Q: The target is a cysteine-rich small domain-containing protein, possibly just one domain of it: MAYFDWFLAHNIKHQEIVKKLTCKGDDKEEIIAYFAYEHMCNAEPQFCPLYESHEKCHTMDNLNCYLCACPYFRFNDLGLKEINGMCVKSECSIHSRKATWFIYENVMHLDCSQCTIPHKTGFIRKHFDLMWKNIMSHSPVKGEAIASILKDR

The starting binder is a nanobody: QVQLVESGGALVQPGGSLRLSCAASGFTVSTAPTRWYRQAPGKEREWVAAINGDDGRTTYEDSVKGRFTISRDDARNTVYLQMNSLKPEDTAVYYCAASPTRYGNILRILGLFDHWGQGTQVTVSS

This is the structural model for those sequences.
């Protein structure tokens, strides 16, 4: 699955859950609480592929899954730039000290496994929007195609 | 060039024990999550156990909890599945799978780099 395919599919899954919760009358805090890992792992098993094996994407207490990835995450499946002859397909736009590189078959990918900030409820509250794609609006670089593609899905 | 080779599958009697090995090359088991799956004839492949690459935290499917133990040997770059109190319903081809990315990376959620071994047969029969 390419980054863009994941972005589209994840937005749909997130939107379906949030729509269900808003129709039930849940407020912002109730929606954020619903996305706690321990609850989501049981209630929404198809939301994240890691839920099947009871794995967490980050080693932390009180992991919240409302914001998968991060507003500073950048990707382009055709490449963002080149470093030392390698194609960079994803990066952190603020160059977090917790971000590293995963290099596979001469392609550089962002590895944020050591950065827990987007999964803390305080960060989620600050960046909160009912639509995950709005929080992630800068993540797809050269995003004109993304708006068109989301409309078709 | 990631390769995973399972071994240790055998015919055992009910109540017996068996240890499966998954030898890894092209990545380091201490930095990547590794999982065991199994597939019985005519059934879909199912998850059995997982070990986190970073902190070594383990998880198990409910039907094997307390009977199976996943572990790793970083010096040999190998993951193990110790299977105790084996039952006929544990009969399957056992596969190890790994993502060469660190635990929690979005790449692991994408599944782009998951690698599978060819499997080892475990048969539990009198």
């Amino acid at each position: 699955m390419a980054y863009f395919d994941w972005f589209l599919a994840h937005n749909i899954k997130h939107q379906e859950i949030v729509k269900k919760l808003t129709c039930k009358g849940d407020d912002k805090e109730e929606i954020i609480a619903y996305f706690a890992y321990e609850h989501m792992c049981n209630a929404e098993p198809q939301f994240c592929p890691l839920y099947e094996s009871h794995e967490k994407c980050h080693t932390m207490d009180n992991l919240n899954c409302y914001l998968c990835a991060c507003p500073y995450f950048r990707f382009n499946d055709l490449g963002l730039k080149e470093i030392n002859g390698m194609c960079v397909k994803s990066e952190c736009s603020i160059h977090s000290r917790k971000a590293t590189w995963f290099i596979y078959e001469n392609v550089m990918h962002l590895d944020c496994s050591q950065c827990t900030i987007p999964h803390k409820t305080g960060f989620i509250r600050k960046h909160f929007d009912l639509m995950w794609k709005n929080i992630m609006s800068h993540s797809p670089v050269k995003g004109e195609a993304i708006a068109s593609i989301l409309k078709d899905r | 060039q990631v390769q995973l080779v399972e071994s240790g599958g055998a015919l055992v009697q009910p109540g017996g024990s068996l240890r499966l090995s998954c030898a890894a090359s092209g990545f380091t088991v201490s930095t990547a999550p590794t999982r065991w799956y199994r597939q019985a004839p005519g059934k879909e492949r199912e998850w059995v156990a997982a070990i986190n690459g970073d902190d070594g935290r383990t998880t198990y499917e409910d039907s094997v909890k307390g009977r199976f133990t996943i572990s790793r040997d970083d010096a040999r770059n190998t993951v193990y599945l110790q299977m105790n109190s084996l039952k006929p319903e544990d009969t399957a081809v056992y596969y190890c799978a790994a993502s060469p990315t660190r635990y929690g990376n979005i790449l692991r959620i994408l599944g782009l780099f998951d690698h599978w071994g060819q499997g080892t047969q475990v048969t539990v029969s009198s």

With residues numbered sequentially along each chain, where do they meet?

A: Mostly at the binder's CDR3 loop. Its I106, L107, I109 and L110 cover a largely hydrophobic surface including target Y3, W6, P49, L50 and F73. Binder R108 forms a salt bridge with target E55, while framework W47 and CDR2 meet target E52 to E55. All structures and binding effects here come from computational prediction, not laboratory measurement.

Q: Trial 1 makes binder mutations R102->Y and G104->F. The arginine touches target D111, and the glycine hydrogen-bonds to target C57, backbone to backbone. Is the pair expected to enhance or reduce affinity?

A: It is expected to reduce it. No reliable pose emerges, so new contacts are unknown. Phenylalanine may not fit where glycine approaches so closely, but neither mutation is isolated.

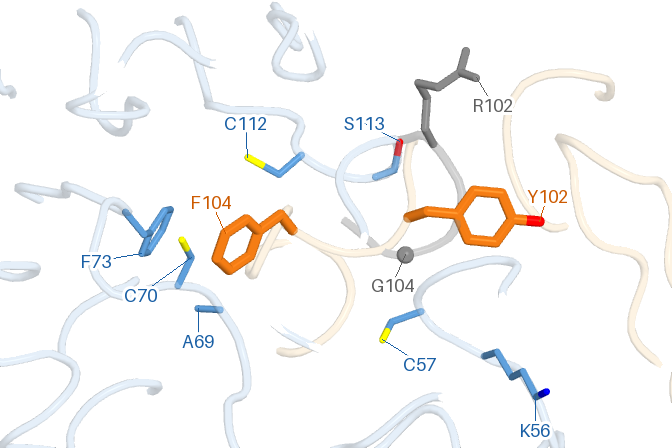
G104->F and R102->Y overlaid on the earlier pose near target C57 and S113, with old side chains gray, new ones orange and target residues blue. Dashes in these pictures mark polar contacts in a single prediction; the description keeps to bonds found in a majority of the models.

Q: Trial 2 is F113->Y, whose ring lies against target F102, Y104 and H109. Does it raise, lower or preserve binding?

A: It raises predicted binding and becomes the incumbent, the design that subsequent mutations build on. Tyrosine keeps those contacts and hydrogen-bonds to target H109, so its hydroxyl probably supplies the gain.

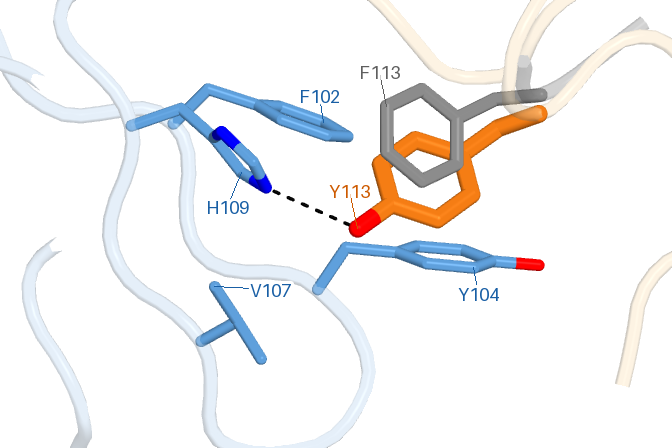
F113->Y beside target F102, Y104 and H109.

Q: Trial 3 is L107->Q, where leucine sits among target Y3, F102 and H109. Does it reduce binding?

A: Yes, in the prediction it does. Glutamine keeps those neighbors and hydrogen-bonds to target Y3 and the target L110 backbone, but this may not repay the cost of taking an amide out of water.

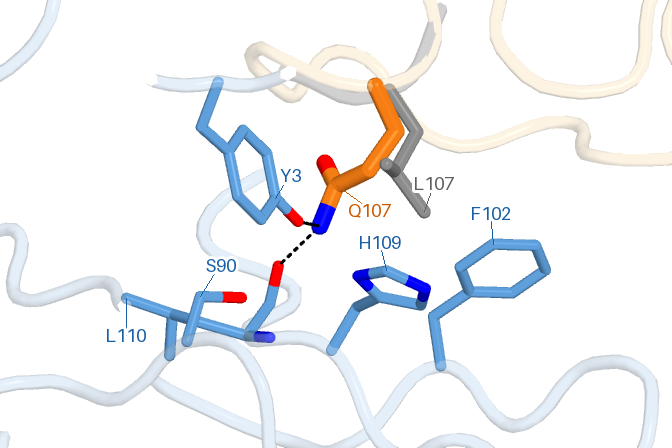
L107->Q among target Y3, F102 and H109.

Q: Trial 4 is N52->H, at a CDR2 position with no stable target contact. Does it make a weaker binder?

A: No, a stronger one is predicted, and it becomes the incumbent. Histidine rests against target E55, while binder A50 loses that contact. The larger ring plausibly bridges a gap that asparagine cannot.

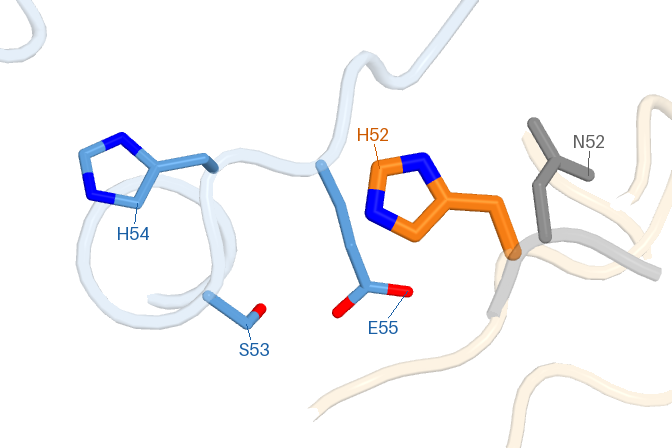
N52->H near target H54 and E55.

Q: Trial 5 pairs R102->Y with Y103->E. The arginine grazes target D111 and S113; the tyrosine hydrogen-bonds to target E55 and, through backbone, S113, and touches C57. Is this an upgrade over the incumbent?

A: No, a predicted downgrade. Binder Y102 stays peripheral, and E103 keeps target C57 but sits near target E55. Repulsion between the acids is a plausible contributor.

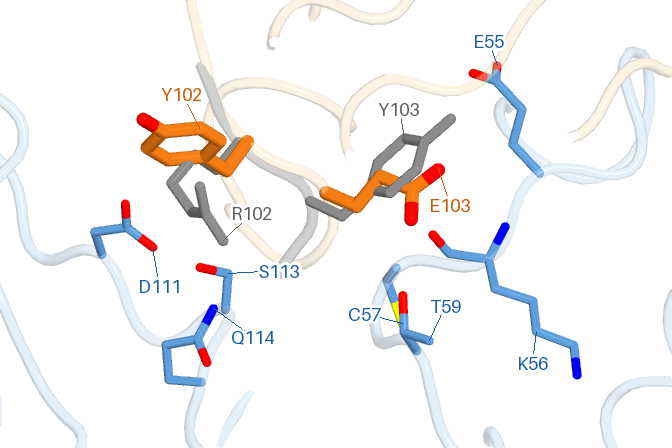
R102->Y and Y103->E near target E55, C57 and D111.

Q: Trial 6 combines R35->S and P100->G. The CDR1 arginine brushes target S53 and E55, and the proline rests on target Y104. Does the modelled complex tighten or loosen?

A: It loosens. Serine has no lasting contact, and glycine only skims target F102. Lost packing or a floppier loop could be responsible.

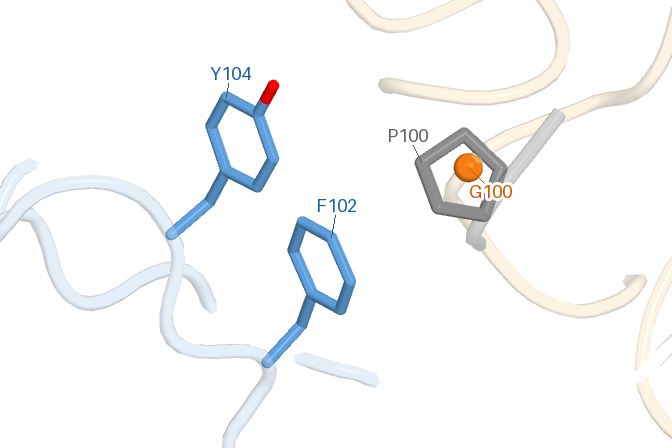
P100->G near target F102 and Y104.

Q: Trial 7 is L107->F, again replacing the leucine against target Y3, F102 and H109. Is it expected to be affinity-enhancing or affinity-reducing?

A: Expected to be strongly reducing. The ring keeps the same neighbors, but binder R108, I109 and L110 lose contact with target L50, C48 and Y3, respectively. Extra bulk probably displaces the loop.

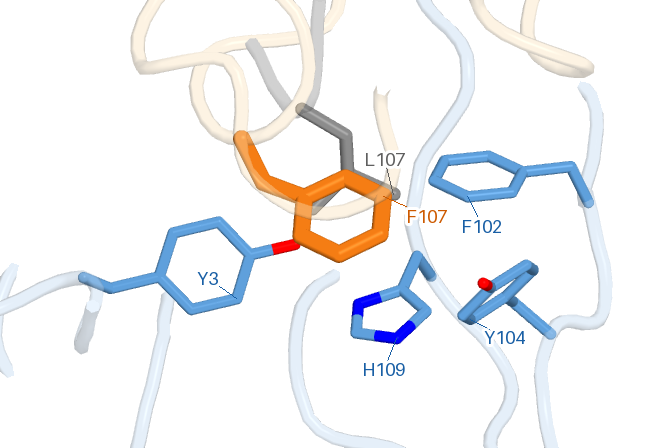
L107->F among target Y3, F102 and H109.

Q: Trial 8 brings P33->N and Y103->I. The CDR1 proline grazes target E55, while the tyrosine engages target E55, C57 and S113. Is binding raised, lowered or preserved?

A: Lowered, by prediction. Asparagine still grazes target E55, but isoleucine meets target F102 instead, and binder H52 leaves target E55. Losing the tyrosine's hydrogen bonds may matter.

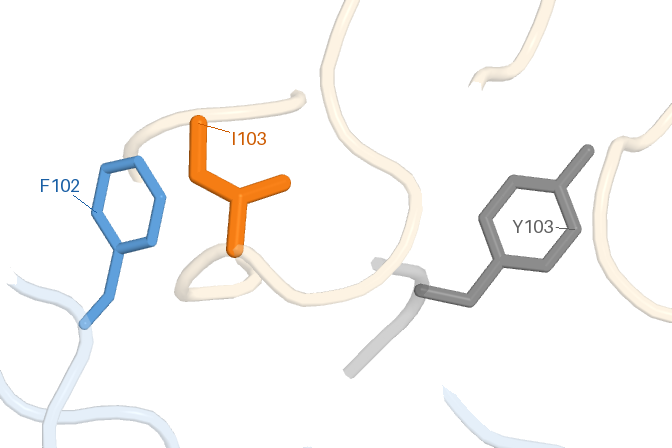
Y103->I near target F102, with the old binder overlaid on the new pose.

Q: Trial 9 is P100->D, changing the proline that leans on target Y104. Does that reduce binding?

A: Yes, computed binding falls. Aspartate finds no steady partner, and binder R108, I109 and L110 shed contacts. As with glycine, this suggests proline helps shape CDR3.

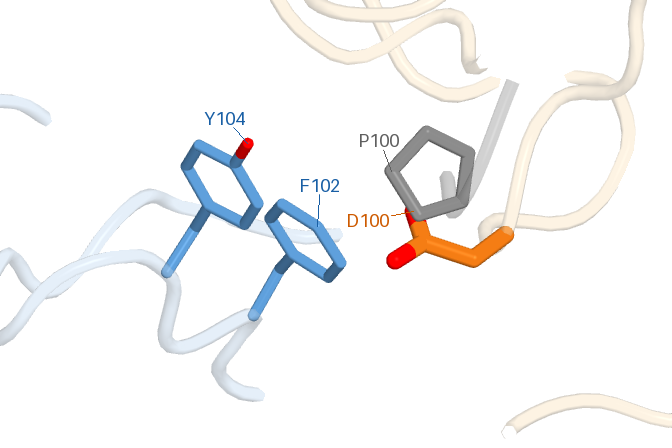
P100->D near target F102 and Y104.

Q: Trial 10 joins N105->R with Y113->F. The asparagine brushes target F102, L110 and D111; the tyrosine holds its aromatic contacts and hydrogen bond to target H109. Is this binder weaker?

A: Yes, predicted to be far weaker. Arginine reaches target C57, phenylalanine loses the hydrogen bond and target F102, and binder I106 leaves target Y3, W6 and F73. A shifted loop may compound the missing hydroxyl.

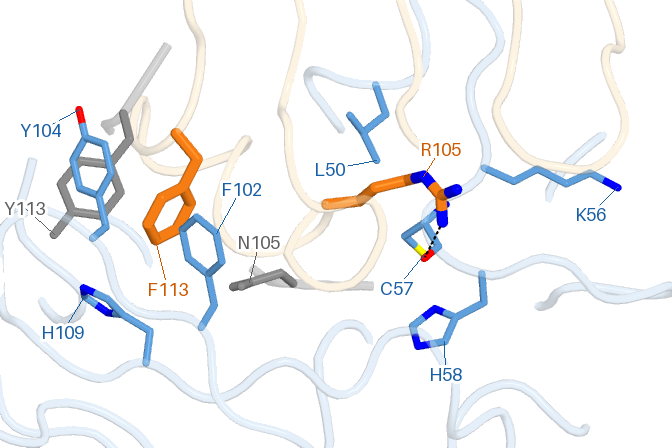
N105->R and Y113->F near target C57, Y104 and H109.

Q: Trial 11 couples R57->Y with Y113->F. The CDR2 arginine hydrogen-bonds to the target H54 backbone, and the tyrosine to target H109. Is it an upgrade?

A: No, a large predicted downgrade. Binder Y57 has no stable contact, and F113 keeps its packing without the hydrogen bond. Both lost bonds may contribute.

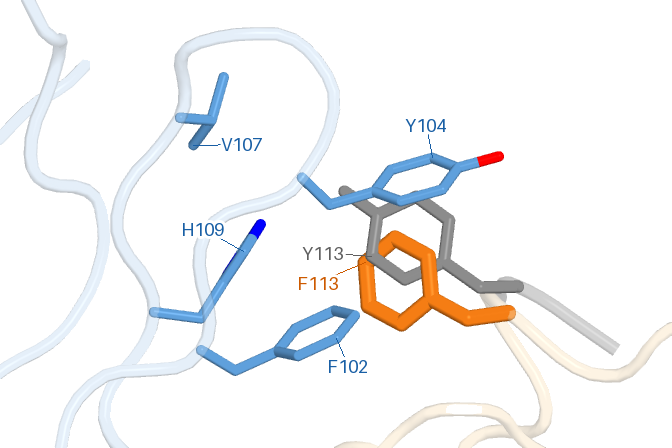
Y113->F beside target F102, Y104 and H109.

Q: Trial 12 makes T101->V and I109->Y. The threonine touches target F102, and the isoleucine target C48, P49 and L50. Does the modelled complex tighten or loosen?

A: It loosens. Valine keeps target F102, while tyrosine trades target C48 for C57 and C68. Neighboring binder R108 and L110 lose contacts, hinting at crowding, though valine's share is unknown.

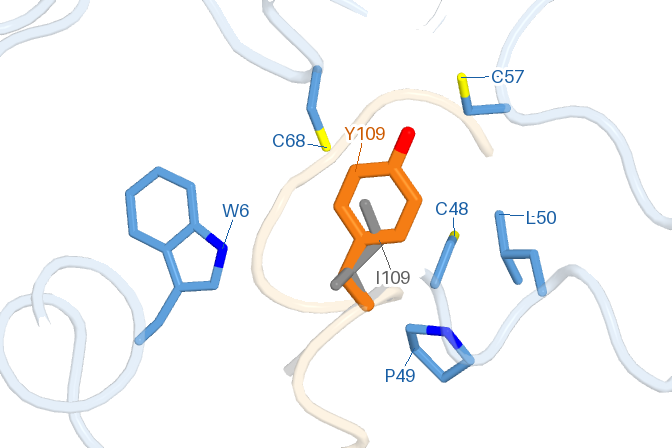
I109->Y among target P49, L50, C57 and C68.

Q: Trial 13 is Y113->P, replacing the ring against target F102, Y104 and H109. Should it enhance or reduce affinity?

A: It is expected to reduce it. Proline scarcely reaches target Y104, and binder H115 loses its hydrogen bond there. This patch apparently needs the ring and its hydroxyl.

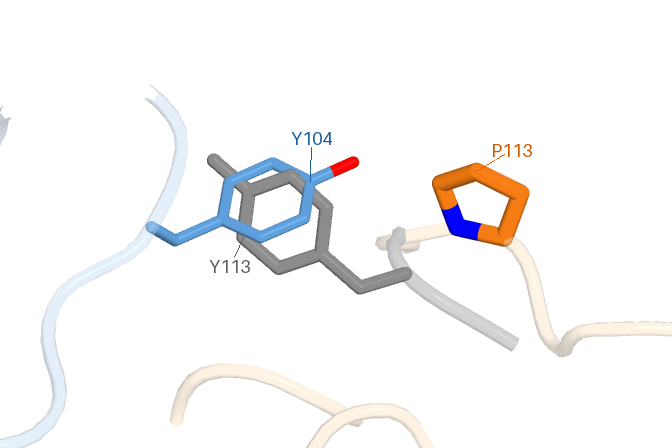
Y113->P near target Y104, with the old binder overlaid on the new pose.

Q: Trial 14 combines S99->T and Y103->H. The serine has no steady contact; the tyrosine meets target E55, C57 and S113. Does this raise, lower or preserve binding?

A: It raises predicted binding and becomes the incumbent. Threonine also lacks steady contact, but binder H103 and H52 now hydrogen-bond to the target K56 backbone, and binder D55 to target T59. The smaller polar ring may seat better against this target loop, though threonine could help indirectly.

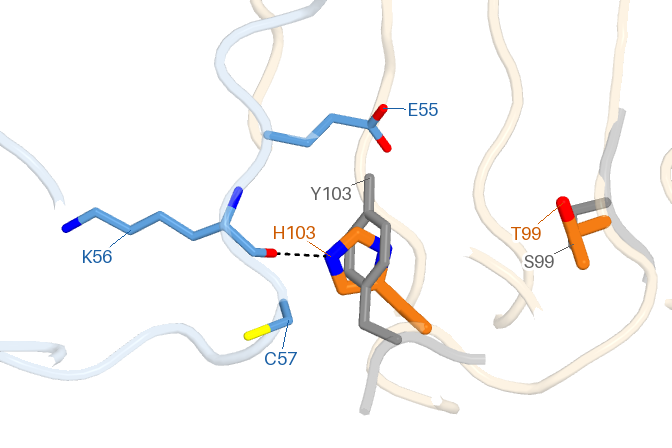
S99->T and Y103->H with target E55, K56 and C57.

Q: Trial 15 is R102->F, where arginine now lies against target S113 and Q114. Does it reduce binding?

A: Yes, predicted binding drops sharply. Phenylalanine moves to target D111, and binder H52 and D55 lose their hydrogen bonds, although binder D54 gains one to target T59. This polar edge probably suits a flexible, charged side chain better.

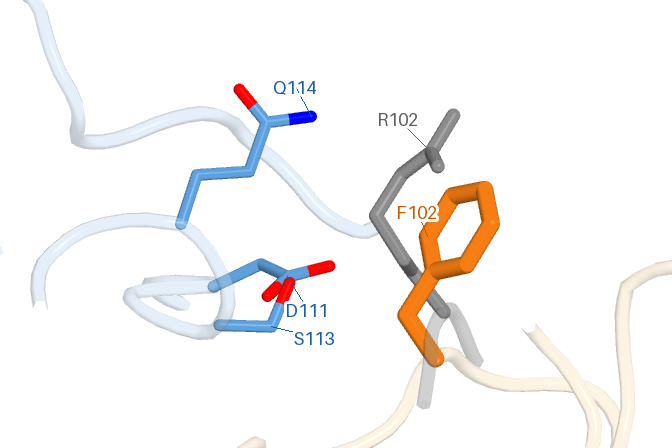
R102->F near target D111, S113 and Q114.

Q: Which design is best overall?

A: The one carrying N52->H, S99->T, Y103->H and F113->Y, predicted to bind far better than the start, with a confidently modelled interface: QVQLVESGGALVQPGGSLRLSCAASGFTVSTAPTRWYRQAPGKEREWVAAIHGDDGRTTYEDSVKGRFTISRDDARNTVYLQMNSLKPEDTAVYYCAATPTRHGNILRILGLYDHWGQGTQVTVSS

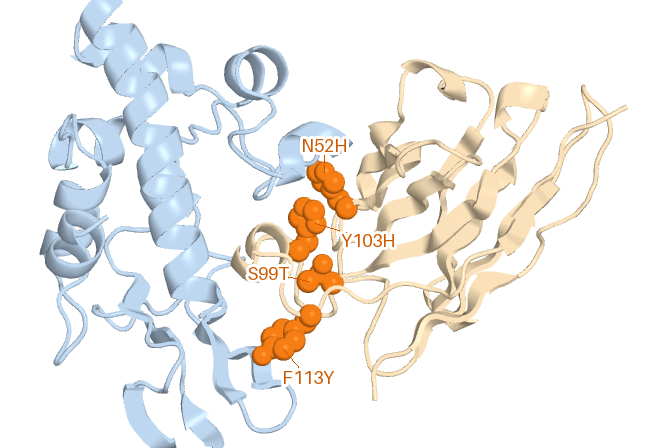
The final complex, with the target pale blue, the binder pale orange and the mutated side chains as orange spheres.

Q: What does this target want from a binder?

A: The predictions favor aliphatic side chains at binder 106, 107, 109 and 110 over the surface around target Y3, W6 and L50, and tyrosine at binder 113 to pack against and hydrogen-bond with target H109. Along target E55 and K56, they favor binder H52 and H103, the latter seen only alongside T99, with R108's salt bridge retained. Binder P100 and R102 are best kept, and probably R57 and G104. They disfavor an amide or aromatic ring at binder 107 and, on evidence from paired mutations only, extra bulk at 105 or 109 and an acidic or aliphatic residue at 103.